Editing an antibody Fv against a fatty acid kinase subunit A-like domain

The starting design was an antibody Fv with a heavy chain (HC) and a light chain (LC). Its target was a fatty acid kinase subunit A-like middle domain-containing protein from unclassified Candidatus Omnitrophota, possibly just one domain of it.

Target: MITKYALEFILHSKDSSPEIIKNSLAEFGNGLVVSLDSTQKENCNYRVSMITEDPTLVFDLCSQLGRIRSVKVQEAVV

Starting design: VH: QVQLVQSGAEMKKPGASVKVSCKASGYNLMYGAIHWVRQAPGQGLEWMGWIHALIDKANYAQKFQDWVTMTRDTSINTAYMELRLRSDDTAVYYCARPQGHSQGDKKDDWGQGTLVTVSS VL: DIQMTQSPSFLSASVGDRVTITCRASQGISNDLAWYQQKPGKAPKLLIYAASNLHRGVPSRFGGSGSGTEFTLTISSLQPEDFATYYCQQRYSMPYTFGPGTKVEIK

Computed backbone of the complex, before any changes:
């Protein structure tokens, strides 16, 4: 049985774009959504959500792209 | 236009090493993973692992753990796969930038393949 | 590791035939299944991702279905350029294993 995790977090990145974030993460989870965070007043804040088997890898990748905030991690259906 | 261009064919003896290069053009290698897949003559495809260039981190299939090393040089947009060769490692070795899990409109870029022949 | 099997191993068909290839996983992989086409001396080409979605530029005669452990690739009207070997690959969990392939030959 392989455990999946639902992740949601805010990524603050001024040197990135939705496309760079998507390309970096697309292989490591399903349901990847990257959008500008409408609850923040800055264009550099991205809301990211996905389901992954390896949250640590996702966070390692994102920490190279910017700062991670508001992390939610929940074990997905199994 | 994305291209992955691999180094040329190699002929080696068992116990030697080979380092296959995969030069990317048309996109920045840093923002994604390169997968390595091999195919022995007349056989199917075998996934070896991937390297994500942004974090210089590789994940290997257990069969290839400890005799395969995947690296990259982002300054020349190039990924590498190095093998310590055994007599049964004759194969075509591909690098690829495959489509992600369930993402639409994703990439499907493959190198032309590198034949590595191990003579007994 | 998740083992993938395919049936049949070989398929002999004529231009215009409907062709169905089956792929099975040793455990549930949701819809994280891709189909590839490979011609001799060439790199594989992606046909189908996420079990049922056509990759950009793939002709509509190709279709995929299935979820969980059993998946099919269908070619509704086989064309001369479709004689190739077809592989499934699970992308659910590493290592991302391929099926052994199905060779489609001209009758």
């Amino acid at each position: 049985m392989i455990t999946k995790y639902a992740l949601e977090f805010i990524l603050h990145s001024k040197d990135s774009s939705p496309e760079i974030i998507k390309n970096s993460l697309a292989e490591f989870g399903n349901g990847l959504v990257v959008s500008l965070d409408s609850t923040q007043k800055e264009n550099c804040n991205y809301r990211v959500s996905m389901i992954t088997e390896d949250p640590t890898l996702v966070f390692d990748l994102c920490s190279q792209l910017g700062r991670i905030r508001s992390v939610k991690v929940q074990e997905a259906v199994v | 236009q994305v291209q992955l261009v691999q180094s040329g064919a190699e002929m080696k003896k068992p116990g030697a090493s080979v380092k296959v290069s995969c030069k990317a053009s048309g996109y920045n290698l840093m923002y994604g993973a390169i997968h390595w897949v091999r195919q022995a003559p007349g056989q199917g495809l075998e996934w070896m692992g991937w390297i994500h260039a942004l974090i210089d981190k590789a994940n290997y299939a257990q069969k290839f753990q400890d005799w395969v090393t995947m690296t990259r040089d982002t300054s020349i947009n190039t990924a590498y796969m190095e093998l310590r060769l055994r007599s049964d490692d004759t194969a075509v070795y591909y690098c690829a930038r495959p489509q992600g899990h369930s993402q639409g409109d994703k990439k499907d870029d493959w190198g032309q393949g590198t034949l590595v022949t191990v003579s007994s | 590791d998740i083992q993938m099997t395919q049936s049949p191993s070989f398929l002999s068909a004529s231009v215009g035939d409907r062709v169905t290839i089956t792929c099975r996983a040793s455990q549930g992989i949701s819809n994280d299944l891709a189909w590839y086409q490979q011609k001799p001396g060439k790199a594989p080409k992606l046909l189908i991702y996420a079990a049922s979605n056509l990759h950009r530029g793939v002709p509509s005669r190709f279709g995929g279905s299935g979820s969980g452990t059993e998946f099919t690739l269908t070619i509704s009207s086989l064309q001369p350029e479709d004689f190739a070997t077809y592989y499934c690959q699970q992308r659910y969990s590493m290592p991302y294993t391929f099926g052994p392939g199905t060779k489609v030959e001209i009758k």

Numbering runs sequentially along each chain, and residues without an HC or LC label belong to the target. All structures and outcomes here were computed, and none was tested experimentally.

CDR-H2 lay against a greasy patch formed by F28, L57, L61 and L65, with a salt bridge to D60 at its edge. CDR-H3 followed the target from A26 to N30, while CDR-L3 reached I2, K4 and E53. Each mutant was built on the best design so far, called the parent.

The first edit was Y to F at LC position 92, which, per the model, probably boosted affinity. Like the tyrosine, LC F92 lay against I2 and K4 and kept a backbone hydrogen bond to K4, but it also reached V78. Removing the hydroxyl plausibly suited these nonpolar surroundings. Although HC Y31 lost touch with L65, this mutant became the parent.

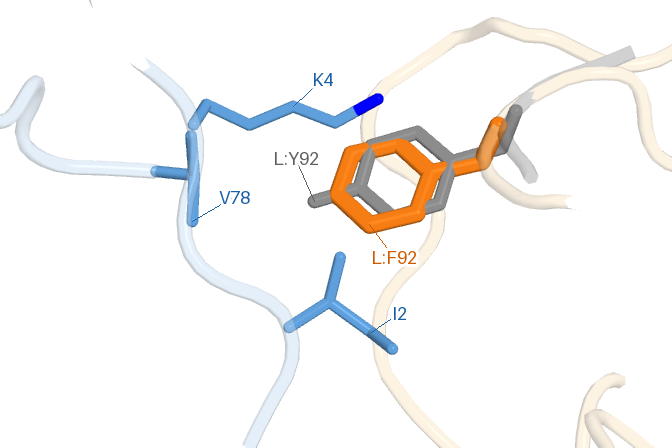
Y to F at LC position 92 beside target I2, K4 and V78, with the old side chain gray, the new one orange and the target blue. Only one of the repeated predictions is pictured each time, with dashes for its possible hydrogen bonds; the text counts only contacts that most of the models share.

The binder bearing G to H at HC position 32 and K to R at HC position 57 was predicted to engage the target more tightly than the parent. Glycine had only grazed N23, whereas histidine rested against it, and arginine kept the lysine's salt bridge to D60. Filling the space beside N23 may have helped, though the pair shared the credit. Both edits were carried forward.

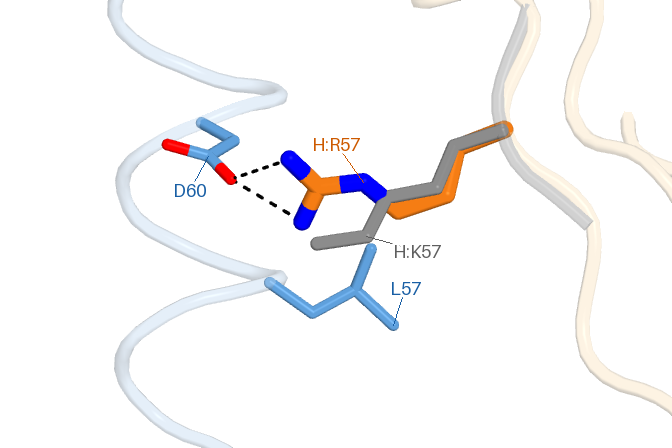
K to R at HC position 57, with target L57 and D60.

With H to V at HC position 101 and K to N at HC position 107, the binder underperformed the parent in the prediction. Valine kept the backbone hydrogen bond to A26 and the contact with G29, but lost the histidine's hold on E27 and N30. Asparagine gave up the lysine's faint contact with N23 and A26. The likelier cost was at HC 101, since valine cannot make side-chain hydrogen bonds.

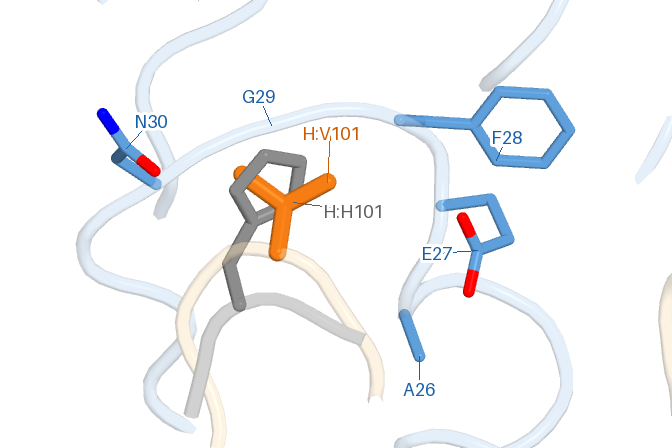
H to V at HC position 101, with target A26 through N30.

When L to R at HC position 54 and S to I at LC position 93 were introduced, the modelled complex was far weaker. Arginine hydrogen-bonded to Q64 but abandoned the leucine's contacts with L61 and L65. Isoleucine touched I2 and E53 without the serine's hydrogen bond to E53. New contacts formed elsewhere, but the HC loosened from I20, N23 and E27. Each edit arguably mismatched its site, one bringing charge to a greasy patch and the other a hydrocarbon to a carboxylate.

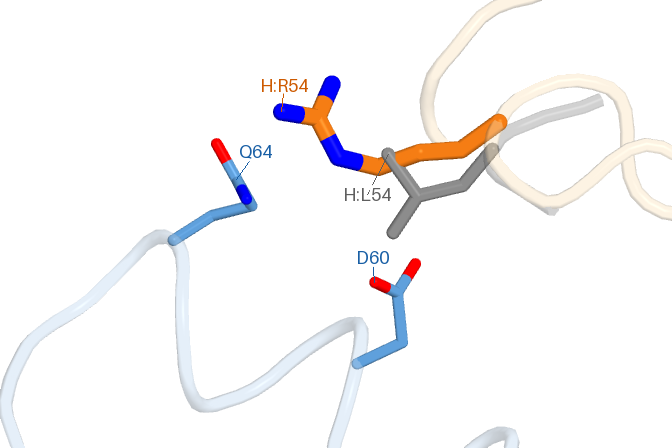
L to R at HC position 54 near target D60 and Q64, with the old binder laid onto the new pose.

Per the model, G to L at HC position 100 with D to S at LC position 32 probably lowered affinity sharply. Leucine pressed against E27 where glycine had only brushed A26 and E27, and serine kept the aspartate's hydrogen bond to N30. Next door, HC H101 lost its hydrogen bonds to A26 and N30, suggesting that the bulky leucine disturbed the loop.

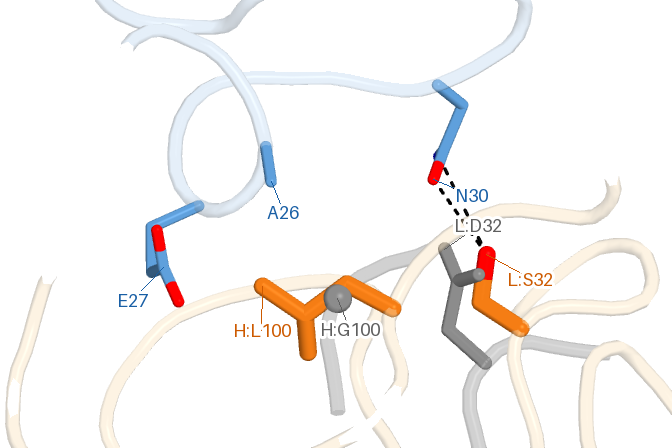
G to L at HC position 100 and D to S at LC position 32, with target A26, E27 and N30.

The binder bearing D to N at LC position 32 and M to L at LC position 94 was expected to hold the target less tightly than the parent. Asparagine still hydrogen-bonded to N30, but leucine lost the methionine's backbone hydrogen bond to E53. Either that loss or the missing negative charge could have mattered.

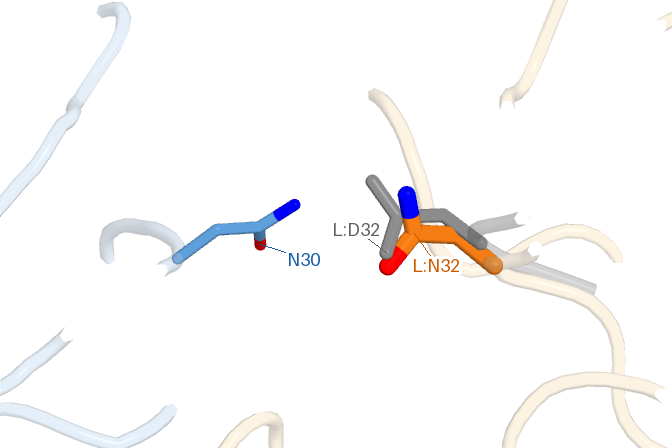
D to N at LC position 32, with target N30.

Assessed together, L to F at HC position 54 and I to Y at HC position 55 fell far below the parent's predicted binding. Phenylalanine kept the contacts with L61, Q64 and L65. Tyrosine extended beyond the isoleucine's L61 contact to touch Q64 and hydrogen-bond to D60. However, HC R57 lost its salt bridge to D60, and LC M94 its bond to E53. The larger rings may have crowded the patch.

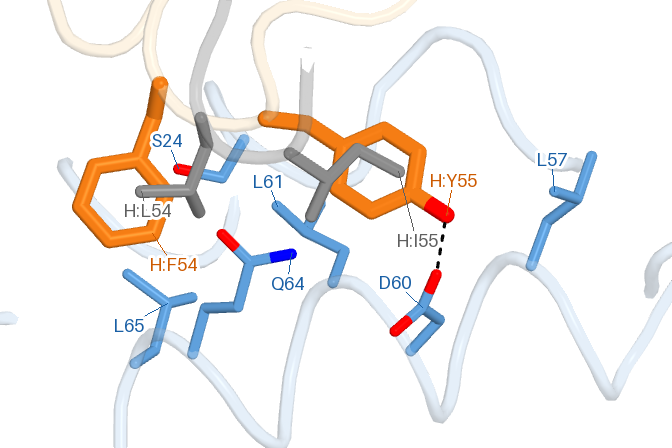
L to F at HC position 54 and I to Y at HC position 55, with target D60, L61, Q64 and L65.

When R to H at HC position 57 was introduced, the computed complex was weaker. Histidine touched L57 but made no salt bridge to D60. Being shorter and mostly uncharged, it presumably could not do what lysine and arginine both had done.

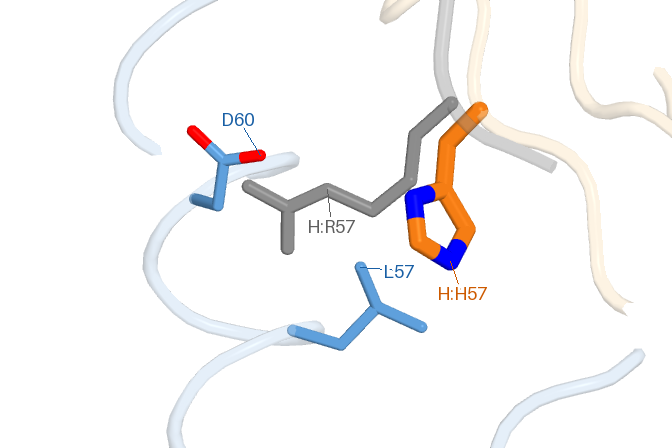
R to H at HC position 57, with target L57 and D60.

According to the model, H to P at HC position 101 with D to N at LC position 32 probably reduced affinity. Proline has no backbone NH to donate, and it kept only the E27 contact, losing A26, G29 and N30. Asparagine again preserved the LC bond to N30. Histidine's polar ring seemed hard to replace, though neither substitute was tried alone.

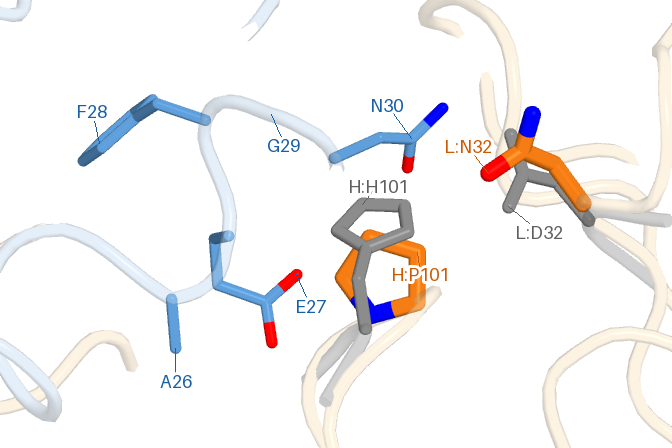
H to P at HC position 101 and D to N at LC position 32, with target A26 through N30.

The binder bearing H to S at HC position 32 engaged the target less tightly than the parent, by prediction. Serine lost the contact with N23, and a new salt bridge from HC K107 to E27 did not compensate. Like the original glycine, serine appeared too small to span the gap.

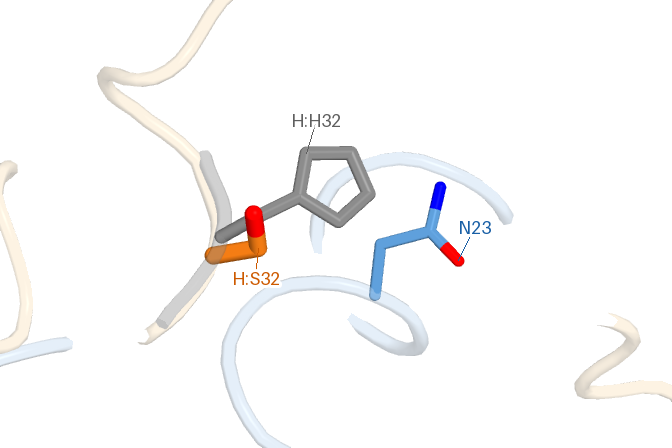
H to S at HC position 32, with target N23.

With S to E at HC position 102 and Y to R at LC position 96, the binder was predicted to outperform the parent. Serine had made no lasting contact, whereas the longer glutamate lay against L32 and hydrogen-bonded to its backbone. Arginine kept the tyrosine's bond to the E27 backbone, and HC P98 gained contact with E27. The new anchor or the positive charge near E27 could explain the gain. This mutant became the parent.

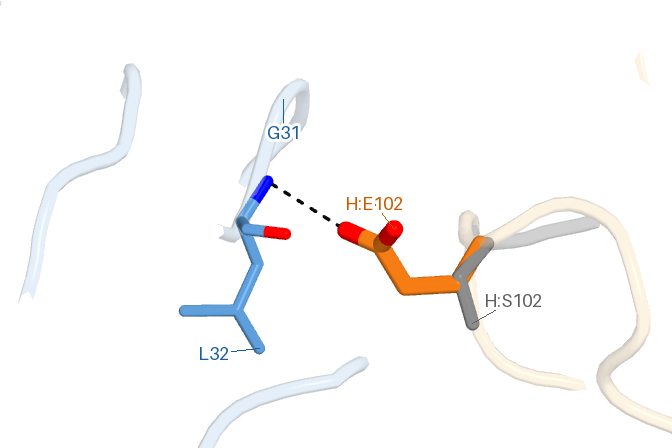
S to E at HC position 102, with target G31 and L32.

When H to S at HC position 52 was introduced, the predicted complex was much weaker. Histidine had hydrogen-bonded to the S24 backbone while nestling among S24, F28 and L61. Serine only skimmed F28 and L61. HC A53 and HC L54 picked up S24, but apparently could not replace a ring that both filled space and made a polar bond.

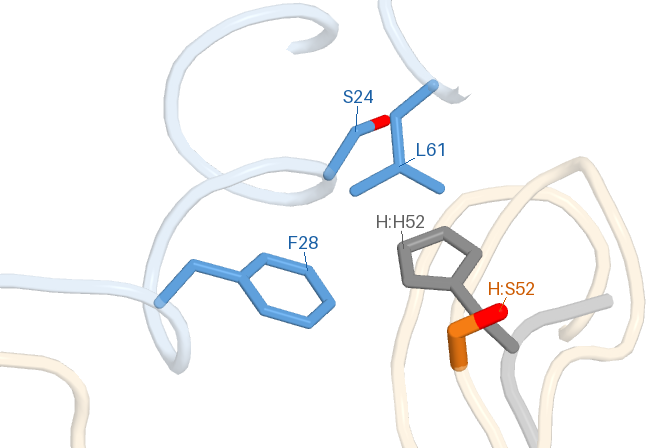
H to S at HC position 52, with target S24, F28 and L61.

Per the model, G to T at HC position 104 with M to L at LC position 94 probably lowered affinity. Neither residue at HC 104 made steady contact. Leucine kept the backbone bond to E53 but lost the contact that methionine made with F28 in this parent, a plausible cost. HC H101 also let go of A26, E27 and N30.

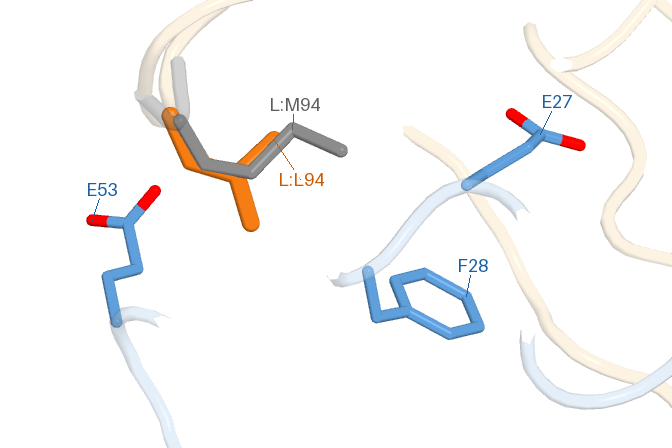
M to L at LC position 94, with target E27, F28 and E53.

The binder bearing G to A at HC position 100 and G to T at HC position 104 was predicted to bind about as tightly as the parent. Alanine firmed up the contact with A26 and E27, while threonine stayed clear of the target. HC H101 lost its A26 bond, but HC E102 gained N30 and HC Q103 gained A26, so the changes may have cancelled. The parent was kept.

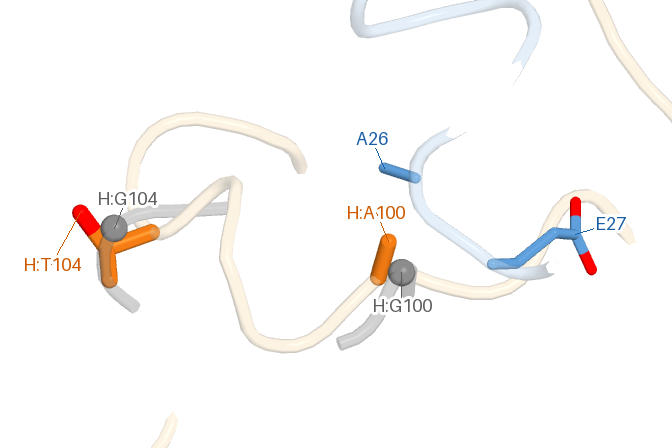
G to A at HC position 100 and G to T at HC position 104, with target A26 and E27.

Assessed as a pair, Q to A at HC position 103 and M to L at LC position 94 underperformed the parent in the model. HC 103 had no steady contact before or after, and leucine again missed F28. LC R91 gained a salt bridge to E27, but HC W50 lost L57 and HC I55 lost D60.

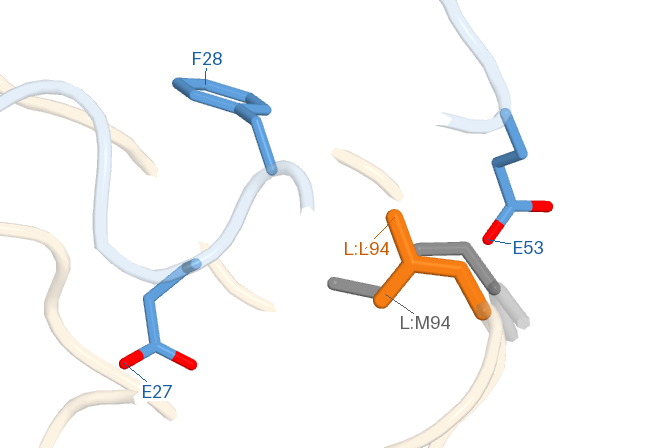
M to L at LC position 94, with target E27, F28 and E53.

When M to L at LC position 94 was introduced alone, the modelled complex was weaker. The E53 bond survived, but the F28 contact went, as did HC H101's contacts with A26 and E27. This edit could therefore account for the setbacks of the pairs containing it. Branched leucine probably lacked methionine's reach and flexibility.

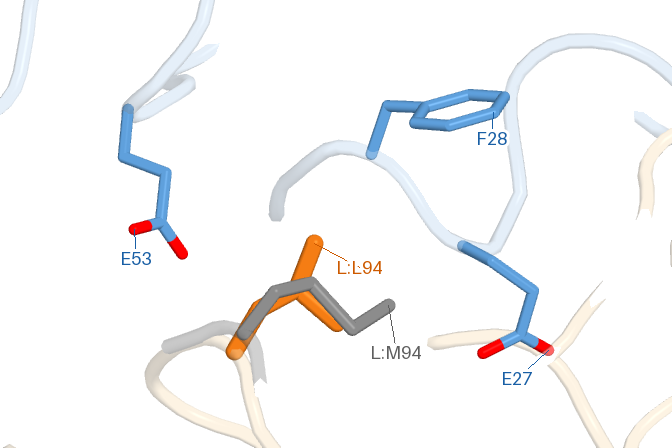
M to L at LC position 94 on its own, with target E27, F28 and E53.

Per the model, H to S at HC position 52 with G to A at HC position 100 probably lowered affinity. Serine touched F28 but lost S24 and L61, and alanine grazed N23 instead of A26 and E27. The drop was smaller than with the serine alone, for reasons the contacts did not reveal.

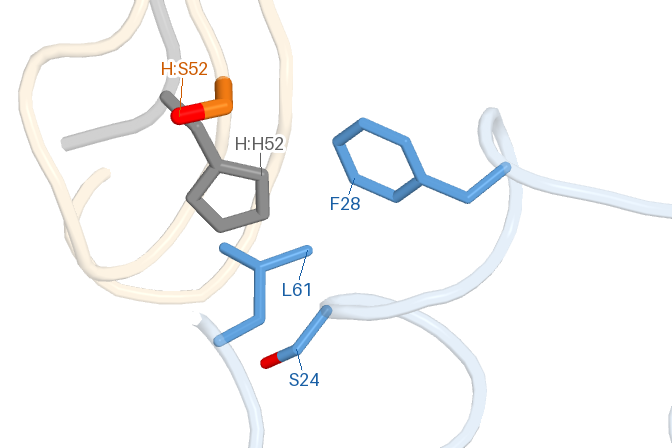
H to S at HC position 52, with target S24, F28 and L61.

The best design overall carried H32, R57 and E102 on the HC and F92 and R96 on the LC. It was predicted to bind far better than the start, with a confidently modelled interface.

Final design: VH: QVQLVQSGAEMKKPGASVKVSCKASGYNLMYHAIHWVRQAPGQGLEWMGWIHALIDRANYAQKFQDWVTMTRDTSINTAYMELRLRSDDTAVYYCARPQGHEQGDKKDDWGQGTLVTVSS VL: DIQMTQSPSFLSASVGDRVTITCRASQGISNDLAWYQQKPGKAPKLLIYAASNLHRGVPSRFGGSGSGTEFTLTISSLQPEDFATYYCQQRFSMPRTFGPGTKVEIK

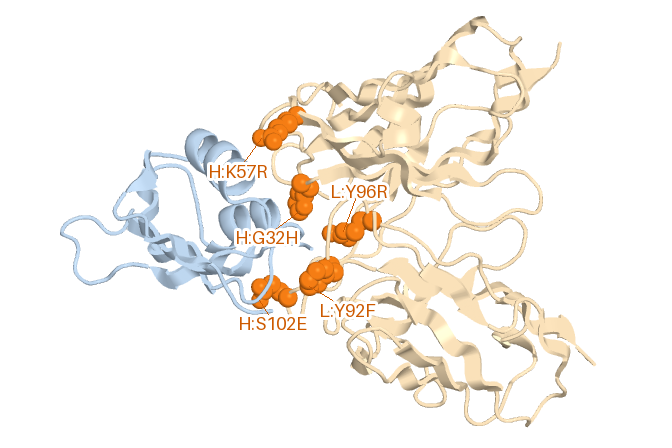
The final complex, with the target pale blue, the binder pale orange and side chains that differ from the start as orange spheres.

For this target, the predictions favored histidine at HC 52 against S24, F28 and L61, a long positive side chain at HC 57 for D60, and enough bulk at HC 32 to reach N23. On the LC, they favored phenylalanine at 92 beside I2, K4 and V78, and methionine at 94 against F28. Paired edits supported, less directly, aliphatic side chains at HC 54 and 55, histidine at HC 101, a small residue at HC 100, serine at LC 93 for E53, and HC E102 together with LC R96. The predictions disfavored shrinking the contact histidines, placing leucine at LC 94, and combinations that put charge or large rings on the L61 and L65 patch or bulk at HC 100.